The target was a putative transcriptional regulator from bacteria.

Target sequence: MKDGEPCLLNQNNPSRETLDLIADKWAVLVIFALREGERRFAQLHRDIEGITQKMLIQTLRGMERDGLVERKVYPVIPPKVEYRLSPLGLSLKPLLALISDWSKANLKKVHAARQRYDRARKKDAG

Starting minibinder sequence: MRAITKEEIKEAKKVYEEGELSFEEFLSAMVEYKAKELGLTDKESKEKLRKQILKEFEEVEKEEQ

Structure prediction before any mutation:
Amino acid sequence: MKDGEPCLLNQNNPSRETLDLIADKWAVLVIFALREGERRFAQLHRDIEGITQKMLIQTLRGMERDGLVERKVYPVIPPKVEYRLSPLGLSLKPLLALISDWSKANLKKVHAARQRYDRARKKDAG
Amino acid sequence: MRAITKEEIKEAKKVYEEGELSFEEFLSAMVEYKAKELGLTDKESKEKLRKQILKEFEEVEKEEQ
Repeated sequence: MKDGEPCLLNQNNPSRETLDLIADKWAVLVIFALREGERRFAQLHRDIEGITQKMLIQTLRGMERDGLVERKVYPVIPPKVEYRLSPLGLSLKPLLALISDWSKANLKKVHAARQRYDRARKKDAG
Repeated sequence: MRAITKEEIKEAKKVYEEGELSFEEFLSAMVEYKAKELGLTDKESKEKLRKQILKEFEEVEKEEQ
């Protein structure tokens, strides 16, 4: 495969960077949580079960750096910070819907395969 | 005379402590809020207000130790 072809196996293909974006489950969950409009940090933290405060801050900062999330600070007391999807962030919604659809259709198959694998390994071990 | 009440500082501090704001963003938000309330628009008046609010914030921090 030559360097001039746009292939994901090529380390210089810029599309490889987008794999990191969609491989981050916390970023994906933030997109889902913001799909209907802006949210405050506490709403996101409550809605995304299992995320720590530190991880949510890091995720939001990374998404802001990547142009997926917009952050607005309102000068009121107490200060109000809101997050929303940028137009670029919104463009990922159809992709995430496809991932969700696949999961709904196939998760039982995945679980069945895991059970077969785990039973085979348990029998071999002992 | 206080530029900002102790209760207002305590409420704003909760937002700051959640890690959503840098200290500069936190302080600037309070300054802009009070500057609007007081009708201050010039740079020198806002800087005086900023120093006063910072002093009042530090007083609340000291009392909570």

All structures and binding outcomes here were predicted from modelled complexes, not measured.

Were the binder to take on I4F/A12S, the prediction ran, its binding would improve. In the binder's opening loop, F4 lay against target I77 as I4 had. In helix 1, A12 had touched target P79, whereas S12 met P78. Binder V15 also reached target P78 and binder F26 reached P79, while binder E11 eased away from P78. The changes came together, so neither could claim the gain alone. Both were kept, and this design became the parent sequence for further changes.

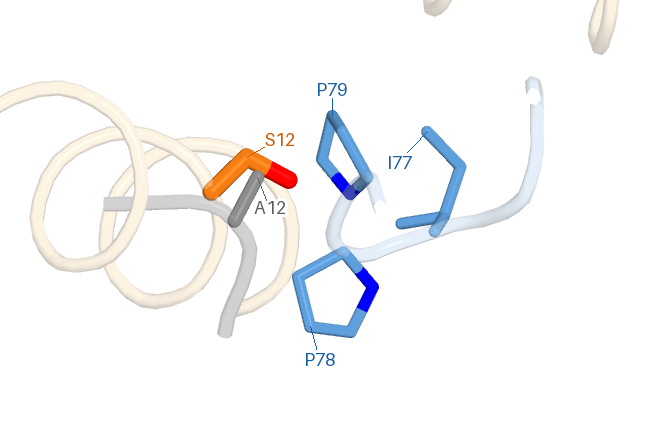
A12S, with the old side chain in gray, the new one in orange, and target I77, P78 and P79 in blue. In every panel, a dashed line is a polar contact in that particular model; the text follows the consensus of the predictions, so the two can differ.

Judged against the parent sequence, the E20G design's predicted hold on the target was neither firmer nor looser. Binder E20, in the loop after helix 1, had rested against target F41 and V81 and made a backbone hydrogen bond to R71. Glycine gave up the packing but kept that bond and added one to target Y83. Binder E17 gained a backbone bond to target Q53, and binder M30 touched P79. These gains may have offset the missing side chain. The parent sequence stayed as it was.

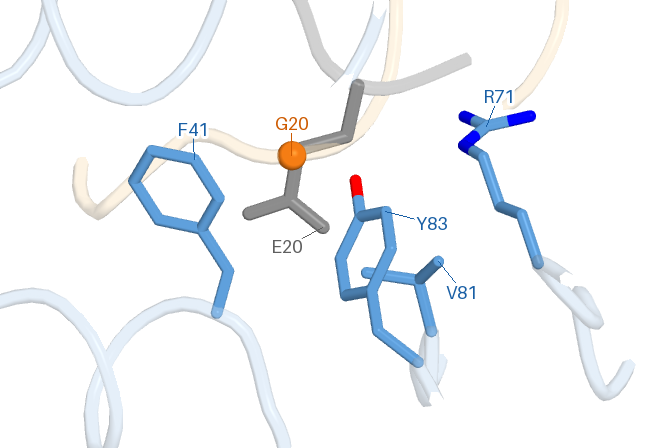
E20G beside target F41, R71, V81 and Y83.

The computed effect of F4M/Y33M on binding was detrimental. Binder M4 still met target I77, and M33 in helix 2 still lay along target P75, V76 and I77. Binder K34 took over from M30 against I77, and binder E20 gained a hydrogen bond to target Y83. Flexible methionines may have covered this nonpolar target loop less well than rigid rings, though the cost could not be assigned to either position. Both changes were dropped.

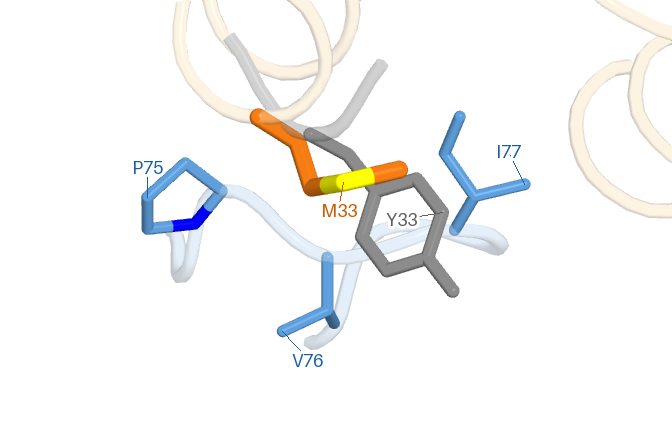
Y33M with target P75, V76 and I77.

I9Y/E64D seemed to leave predicted affinity intact. Neither binder position, 9 in helix 1 or 64 in helix 3, was in lasting touch with the target before or after, which fitted the result. Binder V15 and F26 lost their contacts with target P78 and P79, respectively, at no evident cost. The design was not carried forward.

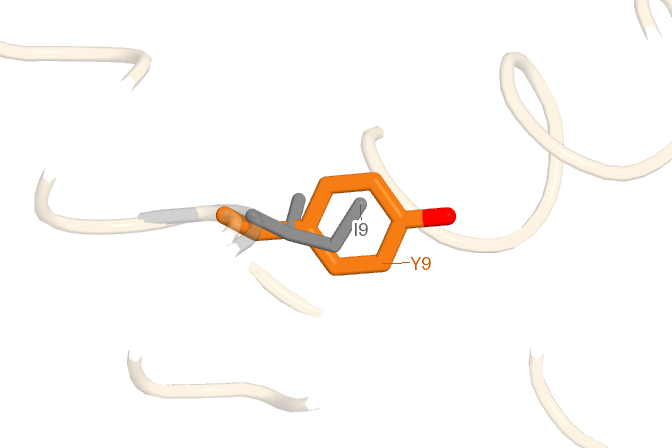
I9Y, with no target residue near enough to draw.

If E20V went ahead, the parent sequence was expected to be outperformed as a binder of the target. Binder V20 had the same partners as E20, lying against target F41 and V81 with a backbone hydrogen bond to R71. The likely difference was chemical: a compact hydrocarbon suits a phenyl ring and a valine better than a carboxylate, which is costly to draw out of water. E20V joined the parent sequence.

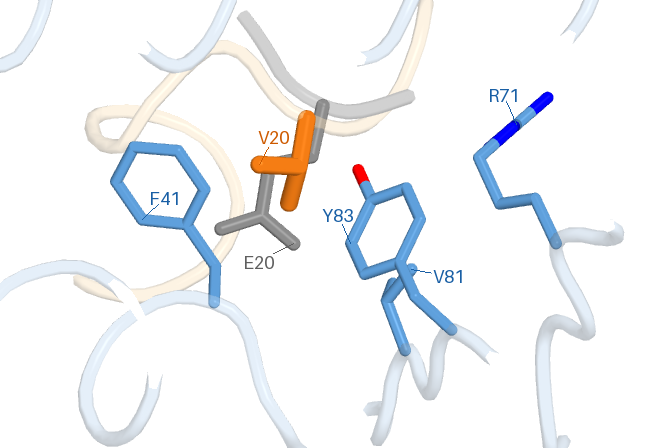
E20V among target F41, R71, V81 and Y83.

Were the binder to take on S12A, the modelled result would be a loss of binding. This helix 1 position touched target P78 with either residue, and binder M30 even gained a contact with target P79, so the contacts did not explain the loss. The reversal did isolate one half of the earlier I4F/A12S pair, showing that serine was preferred to alanine in this background. S12 was retained.

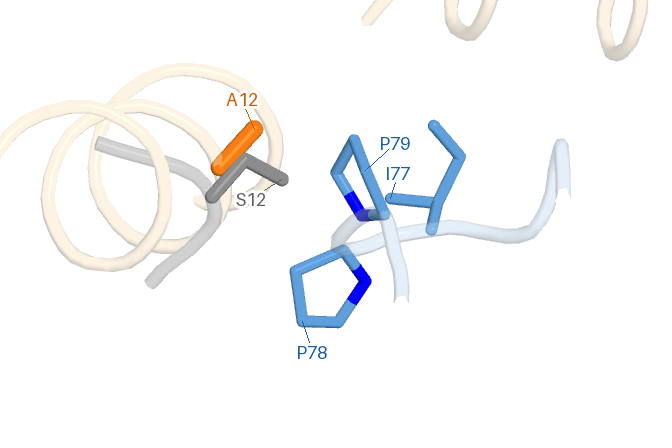
S12A next to target I77, P78 and P79.

Set against the parent sequence, the V20F design's computed hold on the target was looser. The ring in the binder loop kept the contacts with target F41 and V81 and reached I57 as well, and the backbone bond to R71 survived. Binder E18, however, lost its backbone hydrogen bond to target Q53. The extra bulk may have displaced the end of helix 1, suggesting that size mattered here along with hydrophobicity. V20 stayed.

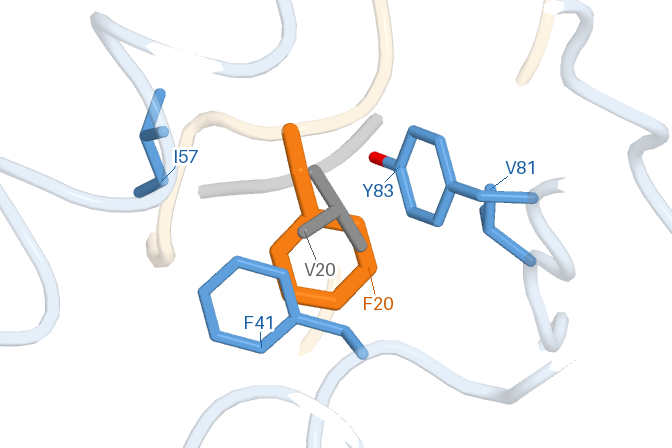
V20F with target F41, I57, V81 and Y83.

The predicted effect of I9M on binding was neutral. Like isoleucine and tyrosine before it, methionine at this helix 1 position of the binder found no consistent partner on the target. The only new contact was between binder M30 and target P79, and it brought no apparent benefit. The parent sequence kept I9.

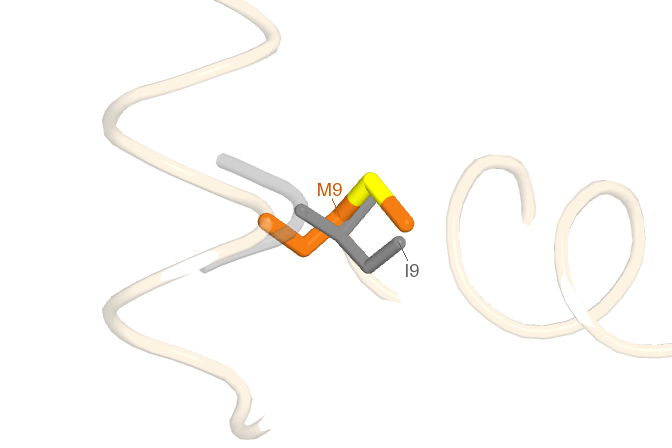
I9M, with no target residue close enough to appear.

E8P/F26L appeared to preserve the modelled affinity. In helix 1, binder E8 had leaned on target I77, which P8 only grazed. In helix 2, L26 met target P79 as F26 had. Binder S12 lost target P78 and binder L21 lost V73, while binder M30 gained P79. Proline often disrupts a helix, but it may have been tolerated this near the helix's beginning, and leucine kept position 26 nonpolar. Neither change was adopted.

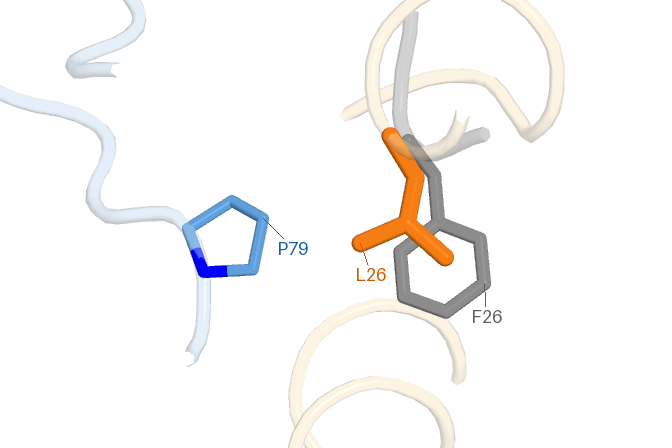
F26L beside target P79.

If A29R went ahead, the parent sequence was predicted to be by far the better binder. Binder A29, in helix 2, had sat against target P75 and P79, and arginine left both for V73. Binder E8, S12 and E32 also came away from target I77, P78 and P75, respectively. New contacts from binder V15, E17 and V20 to target P79, Q53 and Y83 did not compensate. A long, charged side chain probably unsettled the fit around the target's proline-rich loop. The change was discarded.

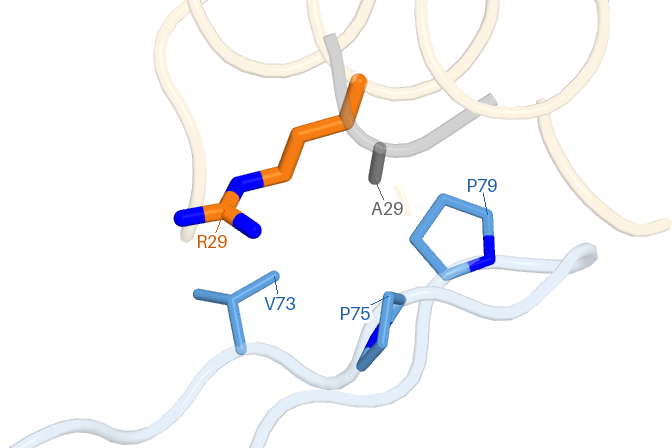
A29R with target V73, P75 and P79.

Were the binder to take on E8Y/E11V, the computed result would be a large loss of binding. In the parent sequence, these helix 1 glutamates lay at the target loop, E8 against I77 and E11 just brushing P78. The new design could not be placed reliably on the target, so it offered no contacts to interpret. A bulky ring, a β-branched residue in a helix and the loss of negative charge were all possible causes. Both glutamates stayed.

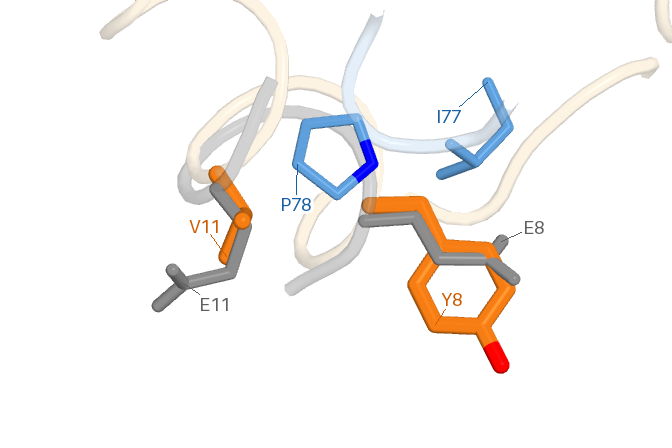
E8Y/E11V with target I77 and P78.

Judged against the parent sequence, the A29L design's predicted grip on the target was firmer. Leucine in helix 2 kept target P79 but let go of P75, as did binder E32 and Y33. Elsewhere, binder V15 met target P79, binder V20 met Y83, and binder E17 formed a backbone hydrogen bond to Q53. Those same gains had appeared with arginine, so they were unlikely to be the whole explanation. Leucine differed in keeping a nonpolar surface against P79 and sparing the contacts of binder E8 and S12, which plausibly let the binder settle better around the loop. A29L entered the parent sequence.

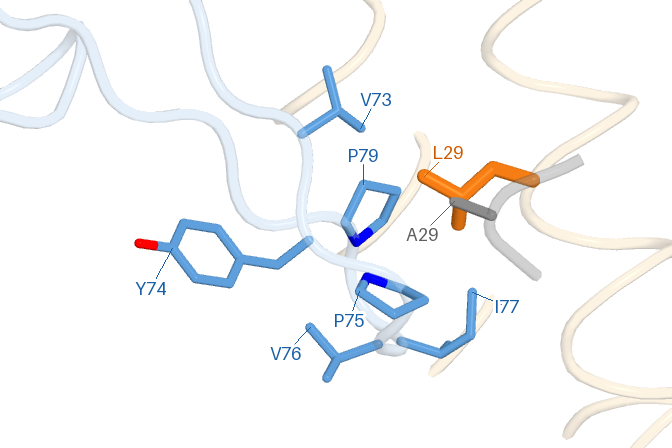
A29L alongside target V73, Y74, P75, V76, I77 and P79.

The modelled effect of E8L on binding was neutral. Leucine in helix 1 touched target P78 in addition to I77, the glutamate's partner, and binder L29 also reached I77. Binder S12 lost its own contact with P78, so the design may simply have traded one way of covering the loop for another. It was not taken further.

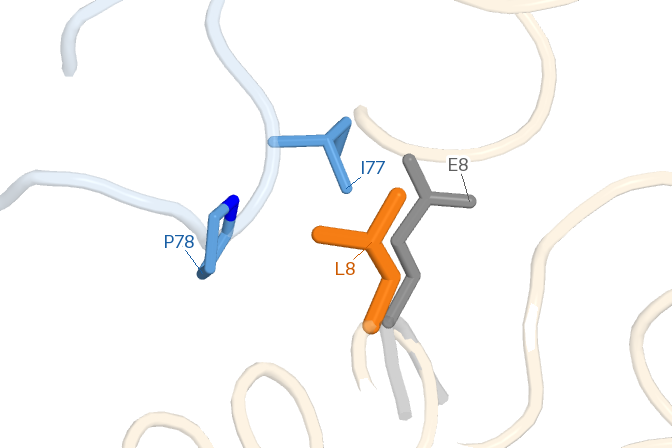
E8L next to target I77 and P78.

V15W seemed to diminish predicted affinity sharply. Binder V15, in helix 1, had rested against target P79, and with tryptophan there the complex had no dependable modelled arrangement. The large indole may not have fitted where valine met the loop, but there were no new contacts against which to check that inference. V15 was kept.

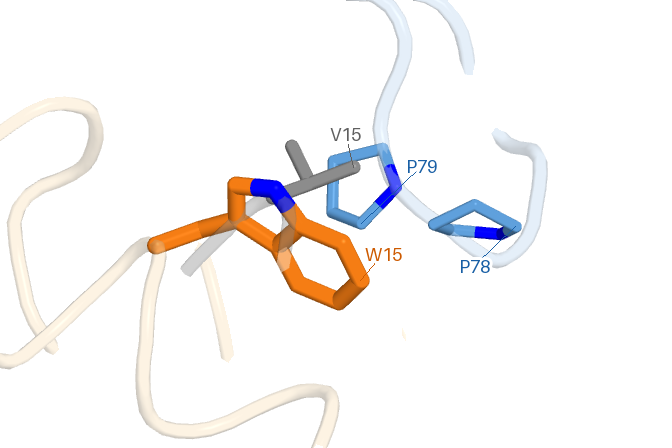
V15W with target P78 and P79.

If E18S went ahead, the parent sequence was expected to remain the better binder. At the end of helix 1, binder S18 still touched target F41 and still made the backbone hydrogen bond to Q53, so the contacts left the loss unexplained. Glutamate's longer chain may have covered F41 more fully, or its charge may have suited the target's basic residues. The change was set aside.

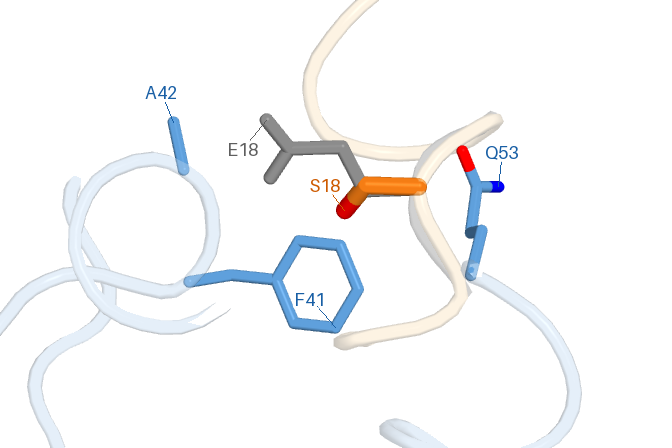
E18S beside target F41, A42 and Q53.

Were the binder to take on S12V, the predicted result would be a steep loss of binding. Valine in helix 1 still touched target P78, but binder E8 lost target I77, while binder L29 gained V73. A branched side chain may have crowded this close approach to the loop. Since the smaller alanine had also fallen short, size alone was not the answer, and serine's hydroxyl may have mattered too. S12 remained.

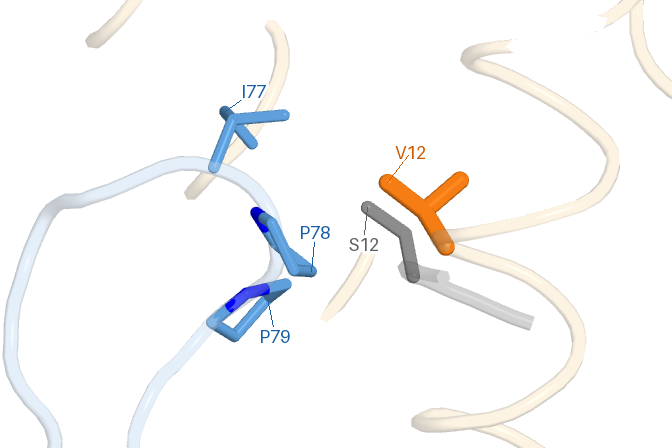
S12V with target I77, P78 and P79.

Compared with the parent sequence, the E17R design's computed hold was neither tighter nor weaker. Binder position 17, late in helix 1, made a backbone hydrogen bond to target Q53 with either residue. A bond through the main chain need not depend on the side chain, which probably explained why even a charge reversal was tolerated. The parent sequence kept E17.

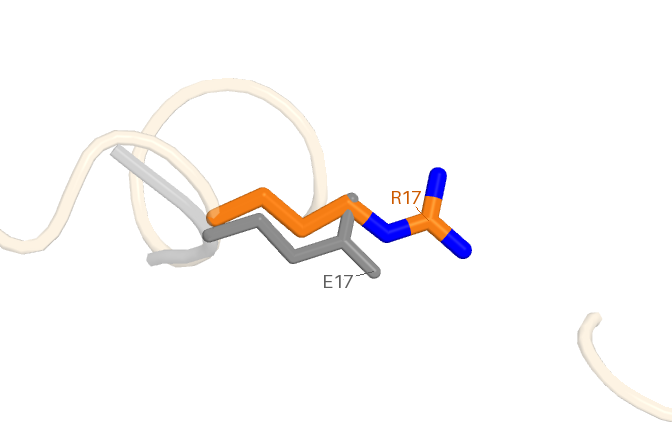
E17R, with no target residue within drawing range.

The expected effect of F4Y on binding was neutral. Tyrosine in the binder's opening loop lay against target I77 just as phenylalanine had, suggesting that the shared ring did the work and the hydroxyl added little. Binder E8 and S12 slipped off target I77 and P78 without an evident penalty. F4 stayed.

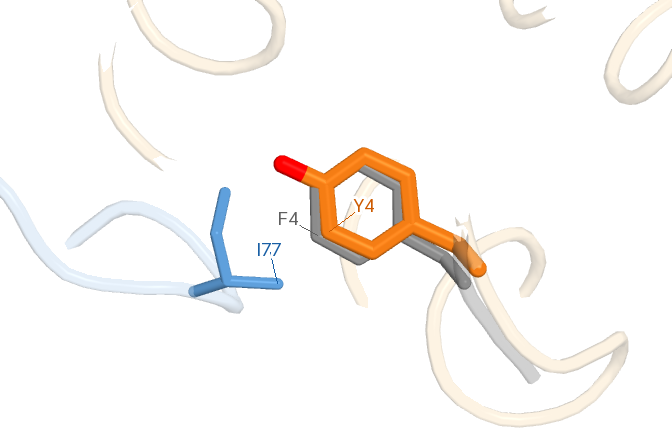
F4Y beside target I77.

E11A/L29A seemed to lower the modelled affinity. In helix 1, binder A11 touched target P78 as E11 had. In helix 2, A29 kept target P79 and regained P75, to which binder E32 and Y33 also returned. Meanwhile binder V15 lost target P79, binder E18 lost F41, and binder E17 lost its backbone bond to Q53. This largely undid the rearrangement seen with A29L, pointing to the missing leucine, although a contribution from E11A could not be excluded. Neither change was kept.

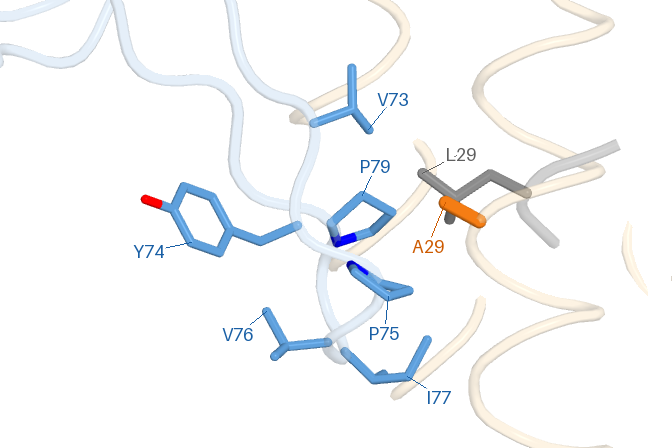
L29A alongside target V73, Y74, P75, V76, I77 and P79.

The best design overall carried I4F/A12S/E20V/A29L. It was predicted to bind far better than the starting sequence, and its interface was modelled with confidence.

Final sequence: MRAFTKEEIKESKKVYEEGVLSFEEFLSLMVEYKAKELGLTDKESKEKLRKQILKEFEEVEKEEQ

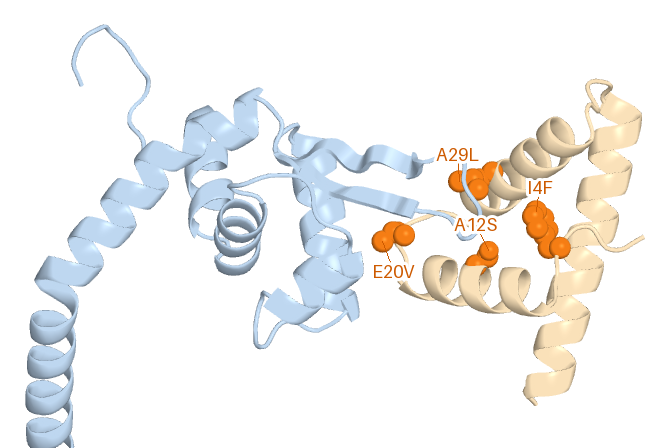
The whole final complex, with the target in pale blue, the binder in pale orange, and the side chains changed by I4F/A12S/E20V/A29L as orange spheres.

Taken together, the predictions favored a binder that fitted closely around the target's nonpolar loop from V76 to P79. Binder F4, E8, M30 and Y33 met target I77, binder E11 and S12 met P78, and binder V15, L21, F26 and L29 surrounded P79. Among the residues tried, position 29 did best with leucine and position 12 with small, polar serine. Position 15 preferred valine to tryptophan, and position 4 accepted either phenylalanine or tyrosine.

At the neighboring patch of target F41, V81 and Y83, the predictions favored a compact hydrophobic valine at binder position 20, with glutamate over serine at 18. Backbone hydrogen bonds ran from binder E17 and E18 to target Q53, from binder G19 to R61 and from binder V20 to R71, which also formed a salt bridge with binder E25. Binder positions 9 and 17 tolerated the substitutions tried.

The changes to avoid in the binder, on these predictions, were above all arginine at 29, tryptophan at 15, valine at 12 and the E8Y/E11V pair, followed by phenylalanine at 20, alanine at 12 and paired methionines at 4 and 33. Added contacts alone did not ensure stronger predicted binding, and the target favored side chains whose size and polarity matched the surface they faced.